# Fitting a nanobody to an F5/8 type C domain from Myida

The surface covered by this nanobody, on an F5/8 type C domain-containing protein from Myida, was mostly loops, with a few strand residues among them. It offered a patch of aromatic side chains alongside aspartates and other polar groups. All structures here were computed, and effects on binding were estimated from the modelled interfaces rather than measured.

Target sequence: MYDLAGKGGGASIVLATSNDQRHPPENMLDGSDDTFWSSTGLFPQEFILSFGNTADVQKVSITGYNIRHLQIEKSTSPDASSFEPVTEKDIPQTDGQLQVQDIDVRTKASYLRFVVDAGYDHFIAIYKLNVSGNA

Starting nanobody: QVQLQESGGGLVQAGGSLRLSCAASGNPDALAFMGWYRQAPGKEREFVAAILDNGATSYADSVKGRFTISRDNAKNTVYLQMNSLKPEDTAVYYCASIASQYWGQGTQVTVSS

Here is the predicted structure of the unmutated complex.
Amino acid sequence: MYDLAGKGGGASIVLATSNDQRHPPENMLDGSDDTFWSSTGLFPQEFILSFGNTADVQKVSITGYNIRHLQIEKSTSPDASSFEPVTEKDIPQTDGQLQVQDIDVRTKASYLRFVVDAGYDHFIAIYKLNVSGNA
Amino acid sequence: QVQLQESGGGLVQAGGSLRLSCAASGNPDALAFMGWYRQAPGKEREFVAAILDNGATSYADSVKGRFTISRDNAKNTVYLQMNSLKPEDTAVYYCASIASQYWGQGTQVTVSS
Repeated sequence: MYDLAGKGGGASIVLATSNDQRHPPENMLDGSDDTFWSSTGLFPQEFILSFGNTADVQKVSITGYNIRHLQIEKSTSPDASSFEPVTEKDIPQTDGQLQVQDIDVRTKASYLRFVVDAGYDHFIAIYKLNVSGNA
Repeated sequence: QVQLQESGGGLVQAGGSLRLSCAASGNPDALAFMGWYRQAPGKEREFVAAILDNGATSYADSVKGRFTISRDNAKNTVYLQMNSLKPEDTAVYYCASIASQYWGQGTQVTVSS
């Protein structure tokens, strides 16, 4: 069981709907507690995580801010297409504190697509994305 | 590391105004997302307002329309303008780094009726 999104693991963010150079989506995977990806526009906000190959995903852990509703989809296509729903979750409000959510995602995937279609305020931030599984 | 120093607290009559300042230094990543919290006697610390380095803000419902958070990135200083103060705003106000949960020592705000 590995962190498939961990540093040196080959995972990357291949698409994101917000790309502020100060807070790029790669900050979700850099292992730092101080860096984050932030939204710069309206909901929905999305990003696609690539594992580089098909992996056996078990759990997703998200450390974020102001996320209300999250959908997770998967794909095994070679080109990050044909996404299928996996799960969705309403995340409790934490009133200015970071949110830490563990989500069971028991699937095979080459890509995971994350869709935040609602937040508790005008923007969201995601500090860390950890994915447990087997490559 | 991050160091945070609040100032500008004091005693004010209800309906009055105060402006708090938070001088910040340290890791610029940790300073990108700053906020204010407060703790009244016998109560848990509660969120007041937060601000990103691009100017985006969020507020607790209890202070919306009365408090304004702002920042001066060149000075690494975050401000809280508090207007229409009420006795229930009496608390120690803390500046914080949202990401890394660094905190200042706090500044007392007392609102008399």

Numbering is sequential along each chain and follows no antibody scheme. At the start, the binder's F33 lay against target F36, Y65 and F123, with binder L52 and I98 sharing that patch. CDR1 and CDR3 both reached target D34, while framework residues Y37 and F47 covered target G96. Each candidate was made from the working design, the best one up to that point.

## D53->G/T57->F

This pair of CDR2 swaps ranked far worse than the start. Binder D53 had hydrogen-bonded to target H23, while T57 had only grazed the target. The candidate could not be placed reliably, so neither the lost carboxylate nor the added ring could be singled out.

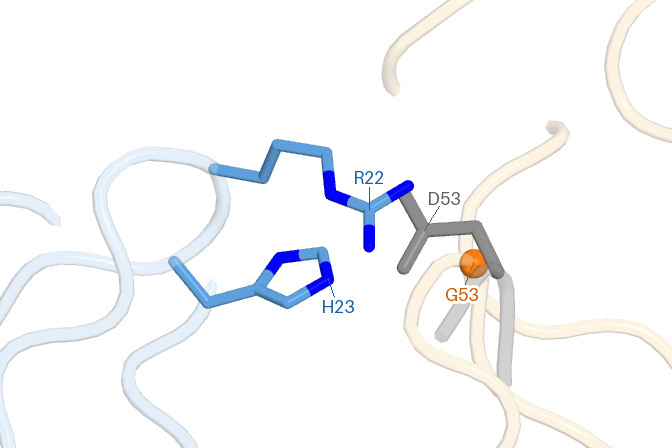
D53->G near target R22 and H23, with the old side chain in gray, the new in orange and target residues in blue. In every panel, a dashed line is a polar contact in that particular model; the discussion ignores those that don't recur across predictions.

## L52->H/S100->T

Predicted binding was greatly reduced by these swaps in CDR2 and CDR3. Histidine kept the leucine's contacts with target F36 and F123 and added a hydrogen bond to Y127, but threonine lost the serine's bond to target D34. Binder F33 also left target F36, and binder I98 left Y65. Either swap may have loosened the aromatic packing.

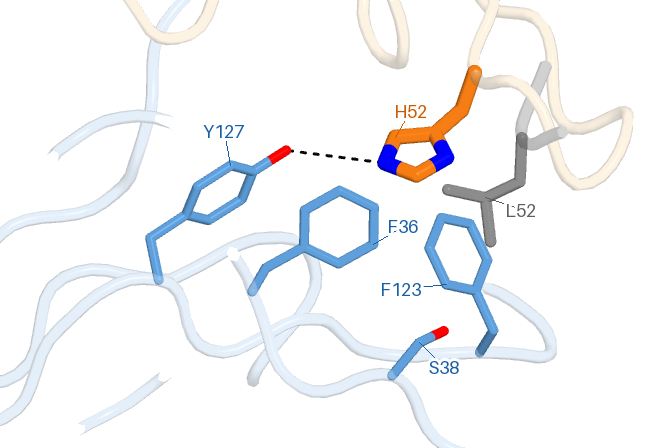
L52->H with target F36, S38, F123 and Y127.

## A99->V

Valine at this CDR3 position made a much poorer predicted binder. It touched target Y127, as alanine had, and also D34. Elsewhere, binder D29 lost target T35 and binder D53 gained R22. The branched side chain may have crowded a spot suited to a methyl group.

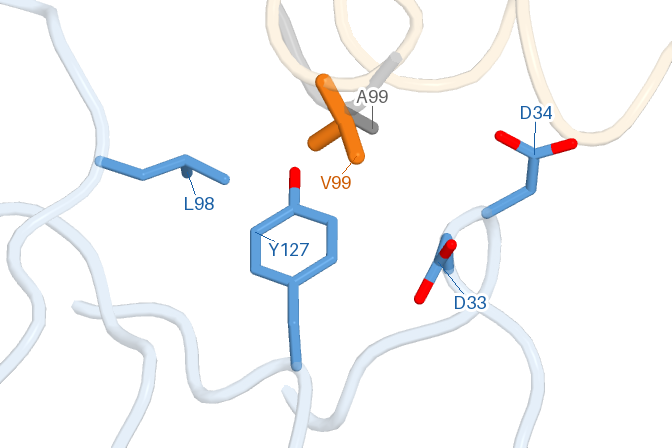
A99->V with target D33, D34, L98 and Y127.

## T57->A

This CDR2 swap ranked better and gave the new working design. Threonine had only brushed target D121, H122 and F123, whereas the alanine's backbone hydrogen-bonded to H122. Removing the branch plausibly let the main chain settle against the target.

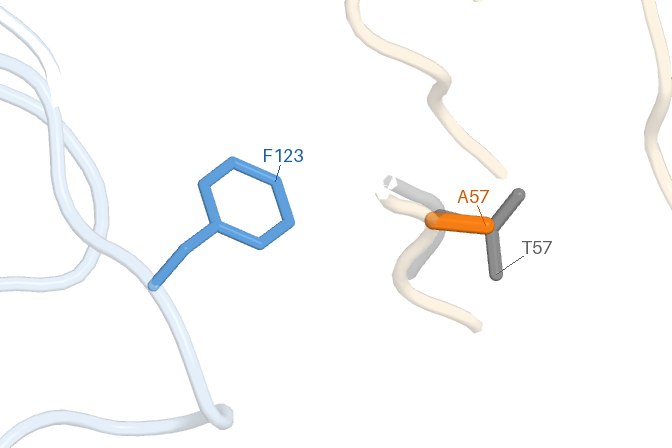
T57->A beside target F123.

## I98->L

The candidate with leucine here in CDR3 ranked worse. Both isomers rested on target Y65, so the contacts did not explain the difference.

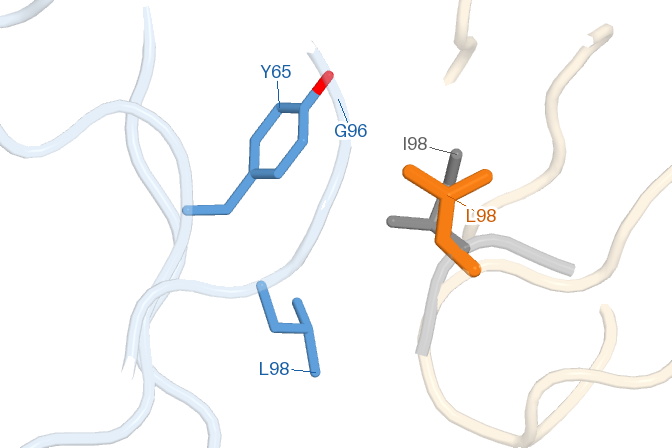
Binder I98->L with target Y65, G96 and L98.

## F33->N/S58->G

Together, these CDR1 and CDR2 swaps were predicted to destabilize the complex severely. Binder F33 had spanned target F36, Y65 and F123, and S58 had lain against target D121 and F123. No trustworthy arrangement emerged afterward. Losing the ring was a plausible cause, though glycine could have contributed.

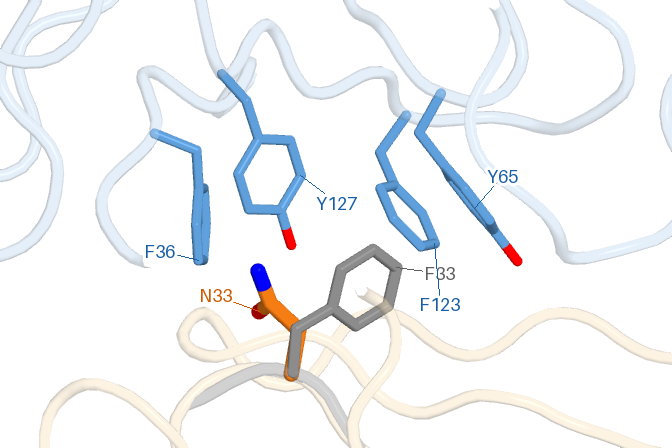
F33->N, laid onto the earlier design's pose, with target F36, Y65, F123 and Y127.

## L52->I

Predicted binding improved with this CDR2 swap, and it was carried forward. Isoleucine retained target F36 and F123 and also reached H23. Binder D53 stopped packing against that histidine, while binder N54 gained a hydrogen bond to target D20. Moving the branch nearer the backbone may have adjusted the loop while keeping the rings covered by hydrocarbon.

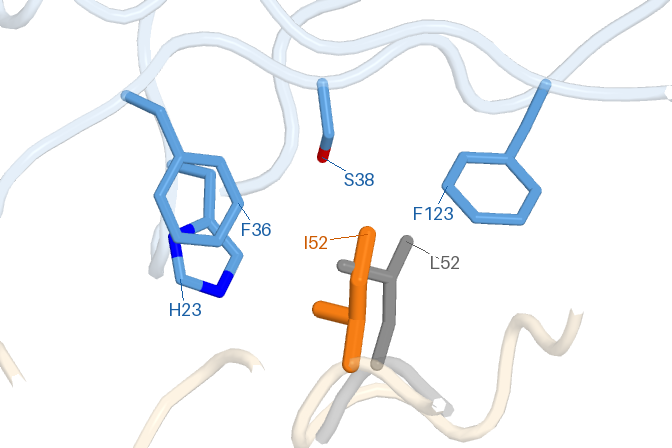
L52->I with target H23, F36, S38 and F123.

## S58->D/Y59->R

This candidate was a better predicted binder, and both CDR2 swaps joined the working design. Serine had by then been hydrogen-bonding to target Y65. Aspartate bonded to both Y65 and N66 and packed against the tyrosine, despite the nearby negative charge of target D121. Binder Y37 also regained its packing on target G96. Position 59 scarcely met the target before or after, so the contacts pointed to D58, although it was not introduced alone.

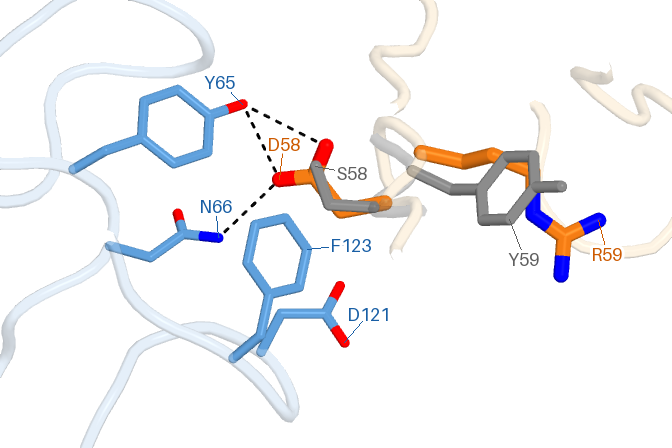
S58->D/Y59->R with target Y65, N66, D121 and F123.

## I98->S

Serine in this CDR3 position reduced predicted binding. It traded the isoleucine's packing on target Y65 for a hydrogen bond to target D34, and binder D58 also stopped packing on the tyrosine. New bonds from binder F47 and D58 to target D95 and H122, respectively, apparently did not make up for leaving that ring less covered.

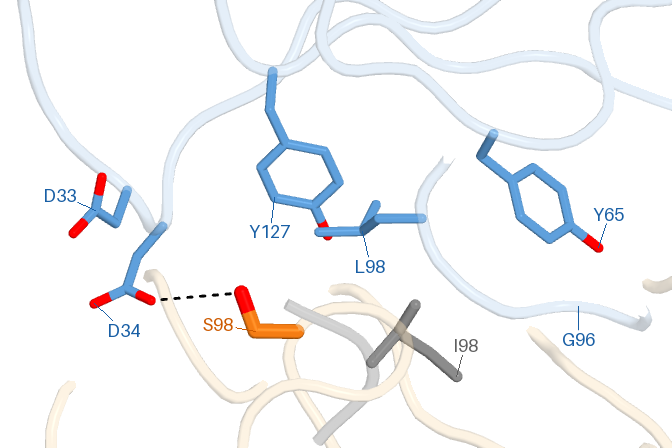
Binder I98->S with target D33, D34, Y65, G96, L98 and Y127.

## A30->N/N54->E

With these swaps in CDR1 and CDR2, the candidate ranked far worse. Binder N30 gained a hydrogen bond to target D34, but binder N27 lost its own, and packing on target T35 and G96 fell away. At position 54, a bond to target D20 gave way to two neighbouring carboxylates. Repulsion was a likely cost, though the two swaps were not separated.

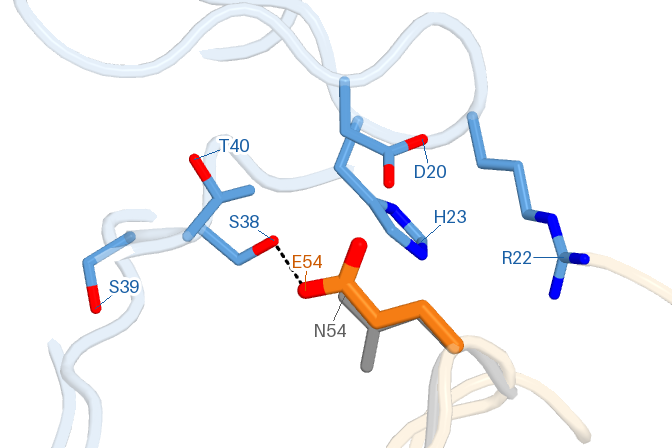
N54->E with target D20, R22, H23, S38, S39 and T40.

## D53->Y

This CDR2 swap gave a far poorer predicted binder. In the working design, the aspartate made a salt bridge and a backbone hydrogen bond with target R22, and also bonded to H23. Tyrosine instead bonded to target D20 and S38 and lay against D20, H23 and F36. The new contacts seemed a poor substitute for the charge pair.

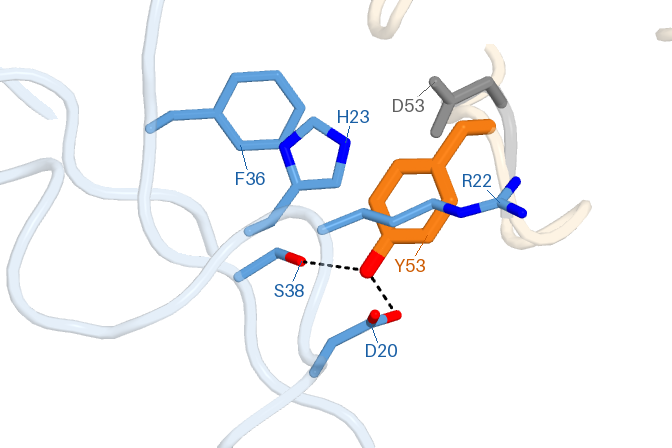
D53->Y with target D20, R22, H23, F36 and S38.

## I98->Y

Predicted binding fell sharply with tyrosine at this CDR3 site. The ring kept target Y65, reached target G96 and L98, and hydrogen-bonded to the G96 backbone. Binder A57 and D58 gained bonds to target H122, but framework Y37 lost its packing on G96. The added bulk may have shifted how the nanobody sat.

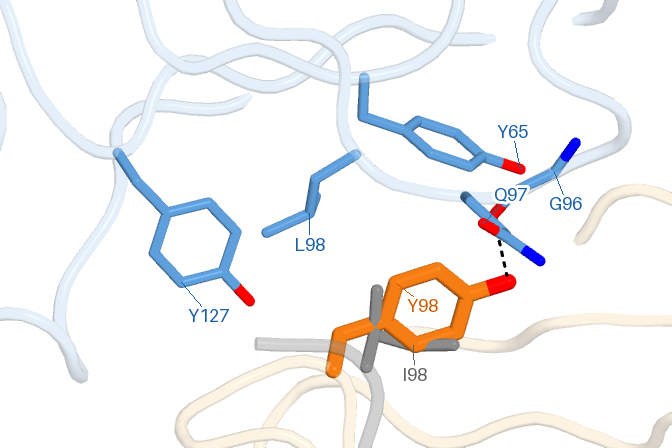
Binder I98->Y with target Y65, G96, Q97, L98 and Y127.

## R59->N

Predicted binding was essentially unchanged by this CDR2 swap, and arginine stayed. Both side chains only skimmed target D121, suggesting that the positive charge mattered little. Binder Y37 lost its packing on target G96 here too, so that loss alone probably did not explain the previous candidate's drop.

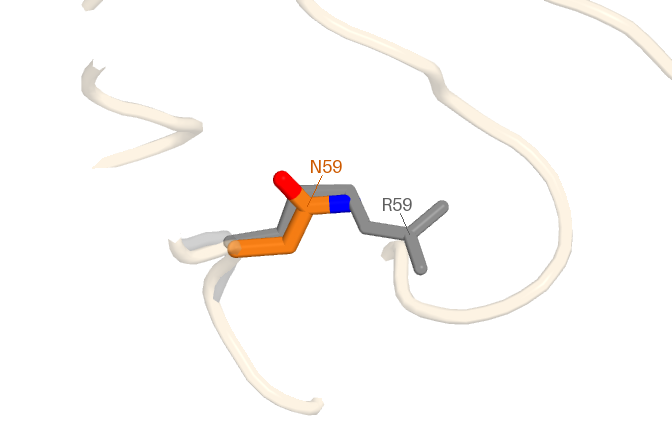
R59->N, with no target residue near enough to be drawn.

## F33->T

This single CDR1 swap was predicted to destabilize the complex greatly. The phenylalanine had been touching target F36, Y65, F123 and Y127, and with threonine the nanobody found no dependable placement. A small polar side chain presumably could not bridge those rings, which also fitted the earlier candidate containing F33->N.

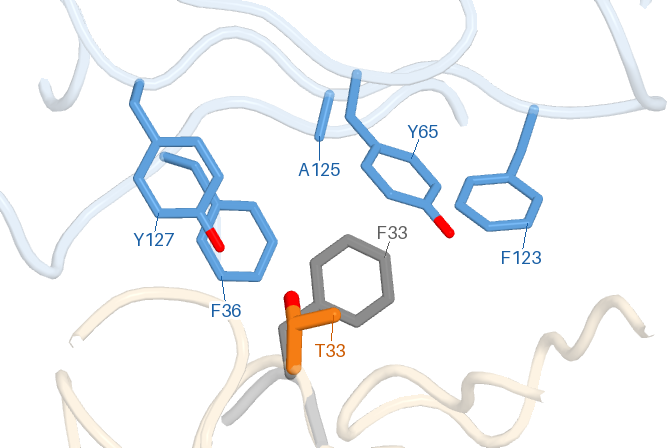
F33->T, laid onto the earlier design's pose, with target F36, Y65, F123, A125 and Y127.

## A57->S

The candidate with serine here in CDR2 ranked about the same, so alanine remained. By now the alanine had only glancing contact with target H122 and F123, and serine likewise just brushed these and D121. Either small side chain appeared acceptable.

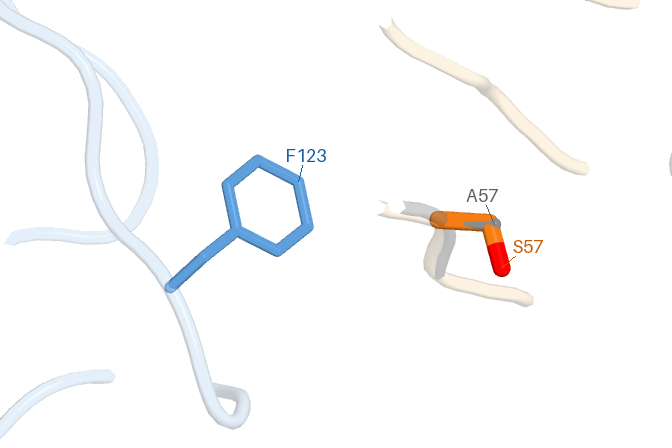
A57->S beside target F123.

## D58->E

Lengthening this CDR2 acid left predicted binding about level, and aspartate was retained. Glutamate made the same hydrogen bonds to target Y65 and N66, packed on the same residues and remained close to target D121. The site seemed to accept a carboxylate at either length.

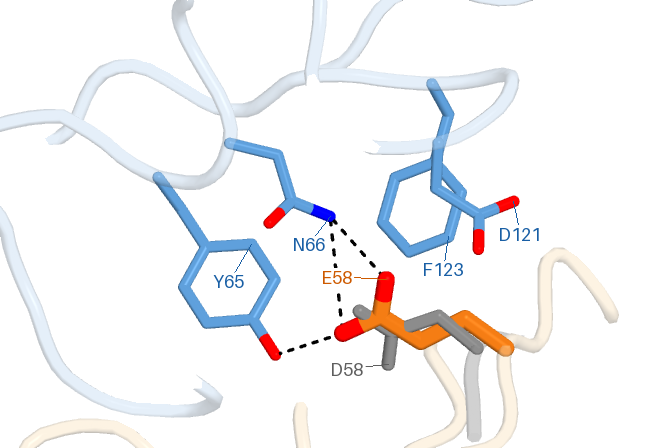
D58->E with target Y65, N66, D121 and F123.

## I52->T

Threonine at this CDR2 position made a poorer predicted binder. It touched target F36 and F123 just as isoleucine had, so the contacts alone gave no reason. A smaller, more polar side chain probably covered those rings less well.

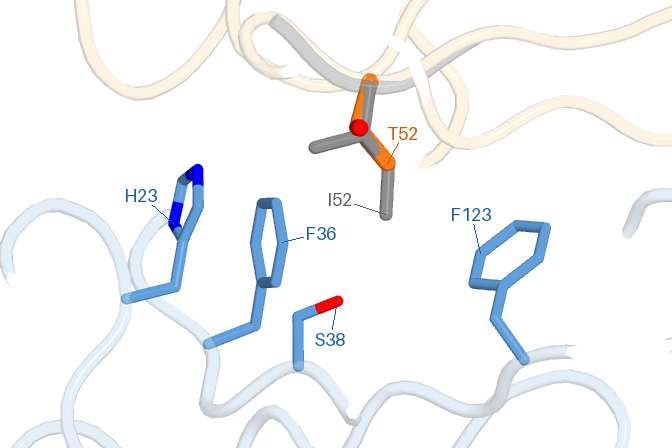
I52->T with target H23, F36, S38 and F123.

## L52->I/T57->A/S58->D/Y59->R

The best design overall carried these four swaps, all in CDR2. It ranked far better than the start, and its interface was predicted with confidence.

Final nanobody: QVQLQESGGGLVQAGGSLRLSCAASGNPDALAFMGWYRQAPGKEREFVAAIIDNGAADRADSVKGRFTISRDNAKNTVYLQMNSLKPEDTAVYYCASIASQYWGQGTQVTVSS

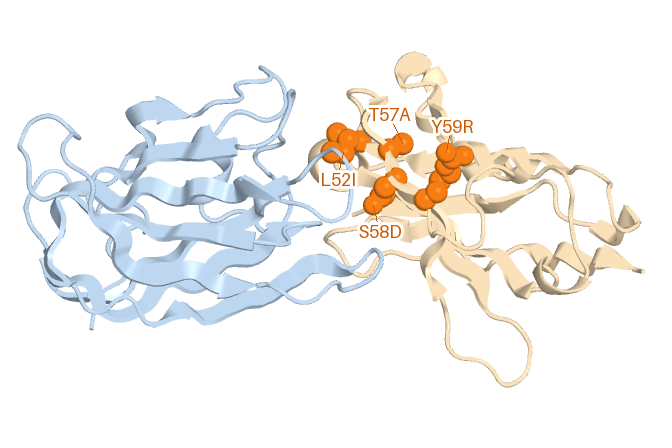
The whole final complex, with the target in pale blue, the binder in pale orange and the side chains that differ from the start as orange spheres.

On this target, the predictions favored a closely fitted hydrophobic centre. Binder F33 supplied an aromatic ring across target F36, Y65, F123 and Y127. Isoleucine was the best side chain tried at binder position 52, against F36 and F123, and at position 98, against Y65. Small residues were preferred nearby: alanine at 99, and alanine or serine at 57.

Around that centre, they favored matched polar partners: binder D53 with target R22 and H23, binder N54 with target D20, and either acid at binder position 58 with target Y65 and N66. Position 59 appeared tolerant. Binder N27 and D29 at target D34, and framework Y37 and F47 at target G96, also formed part of the interface but were never varied.

The predictions argued against small polar residues over the aromatic patch, extra bulk at binder positions 98 and 99, giving up the salt bridge at 53 and, less certainly, an acid facing target D20. Added hydrogen bonds often failed to improve predicted binding when they came at the expense of existing packing or a charge pair.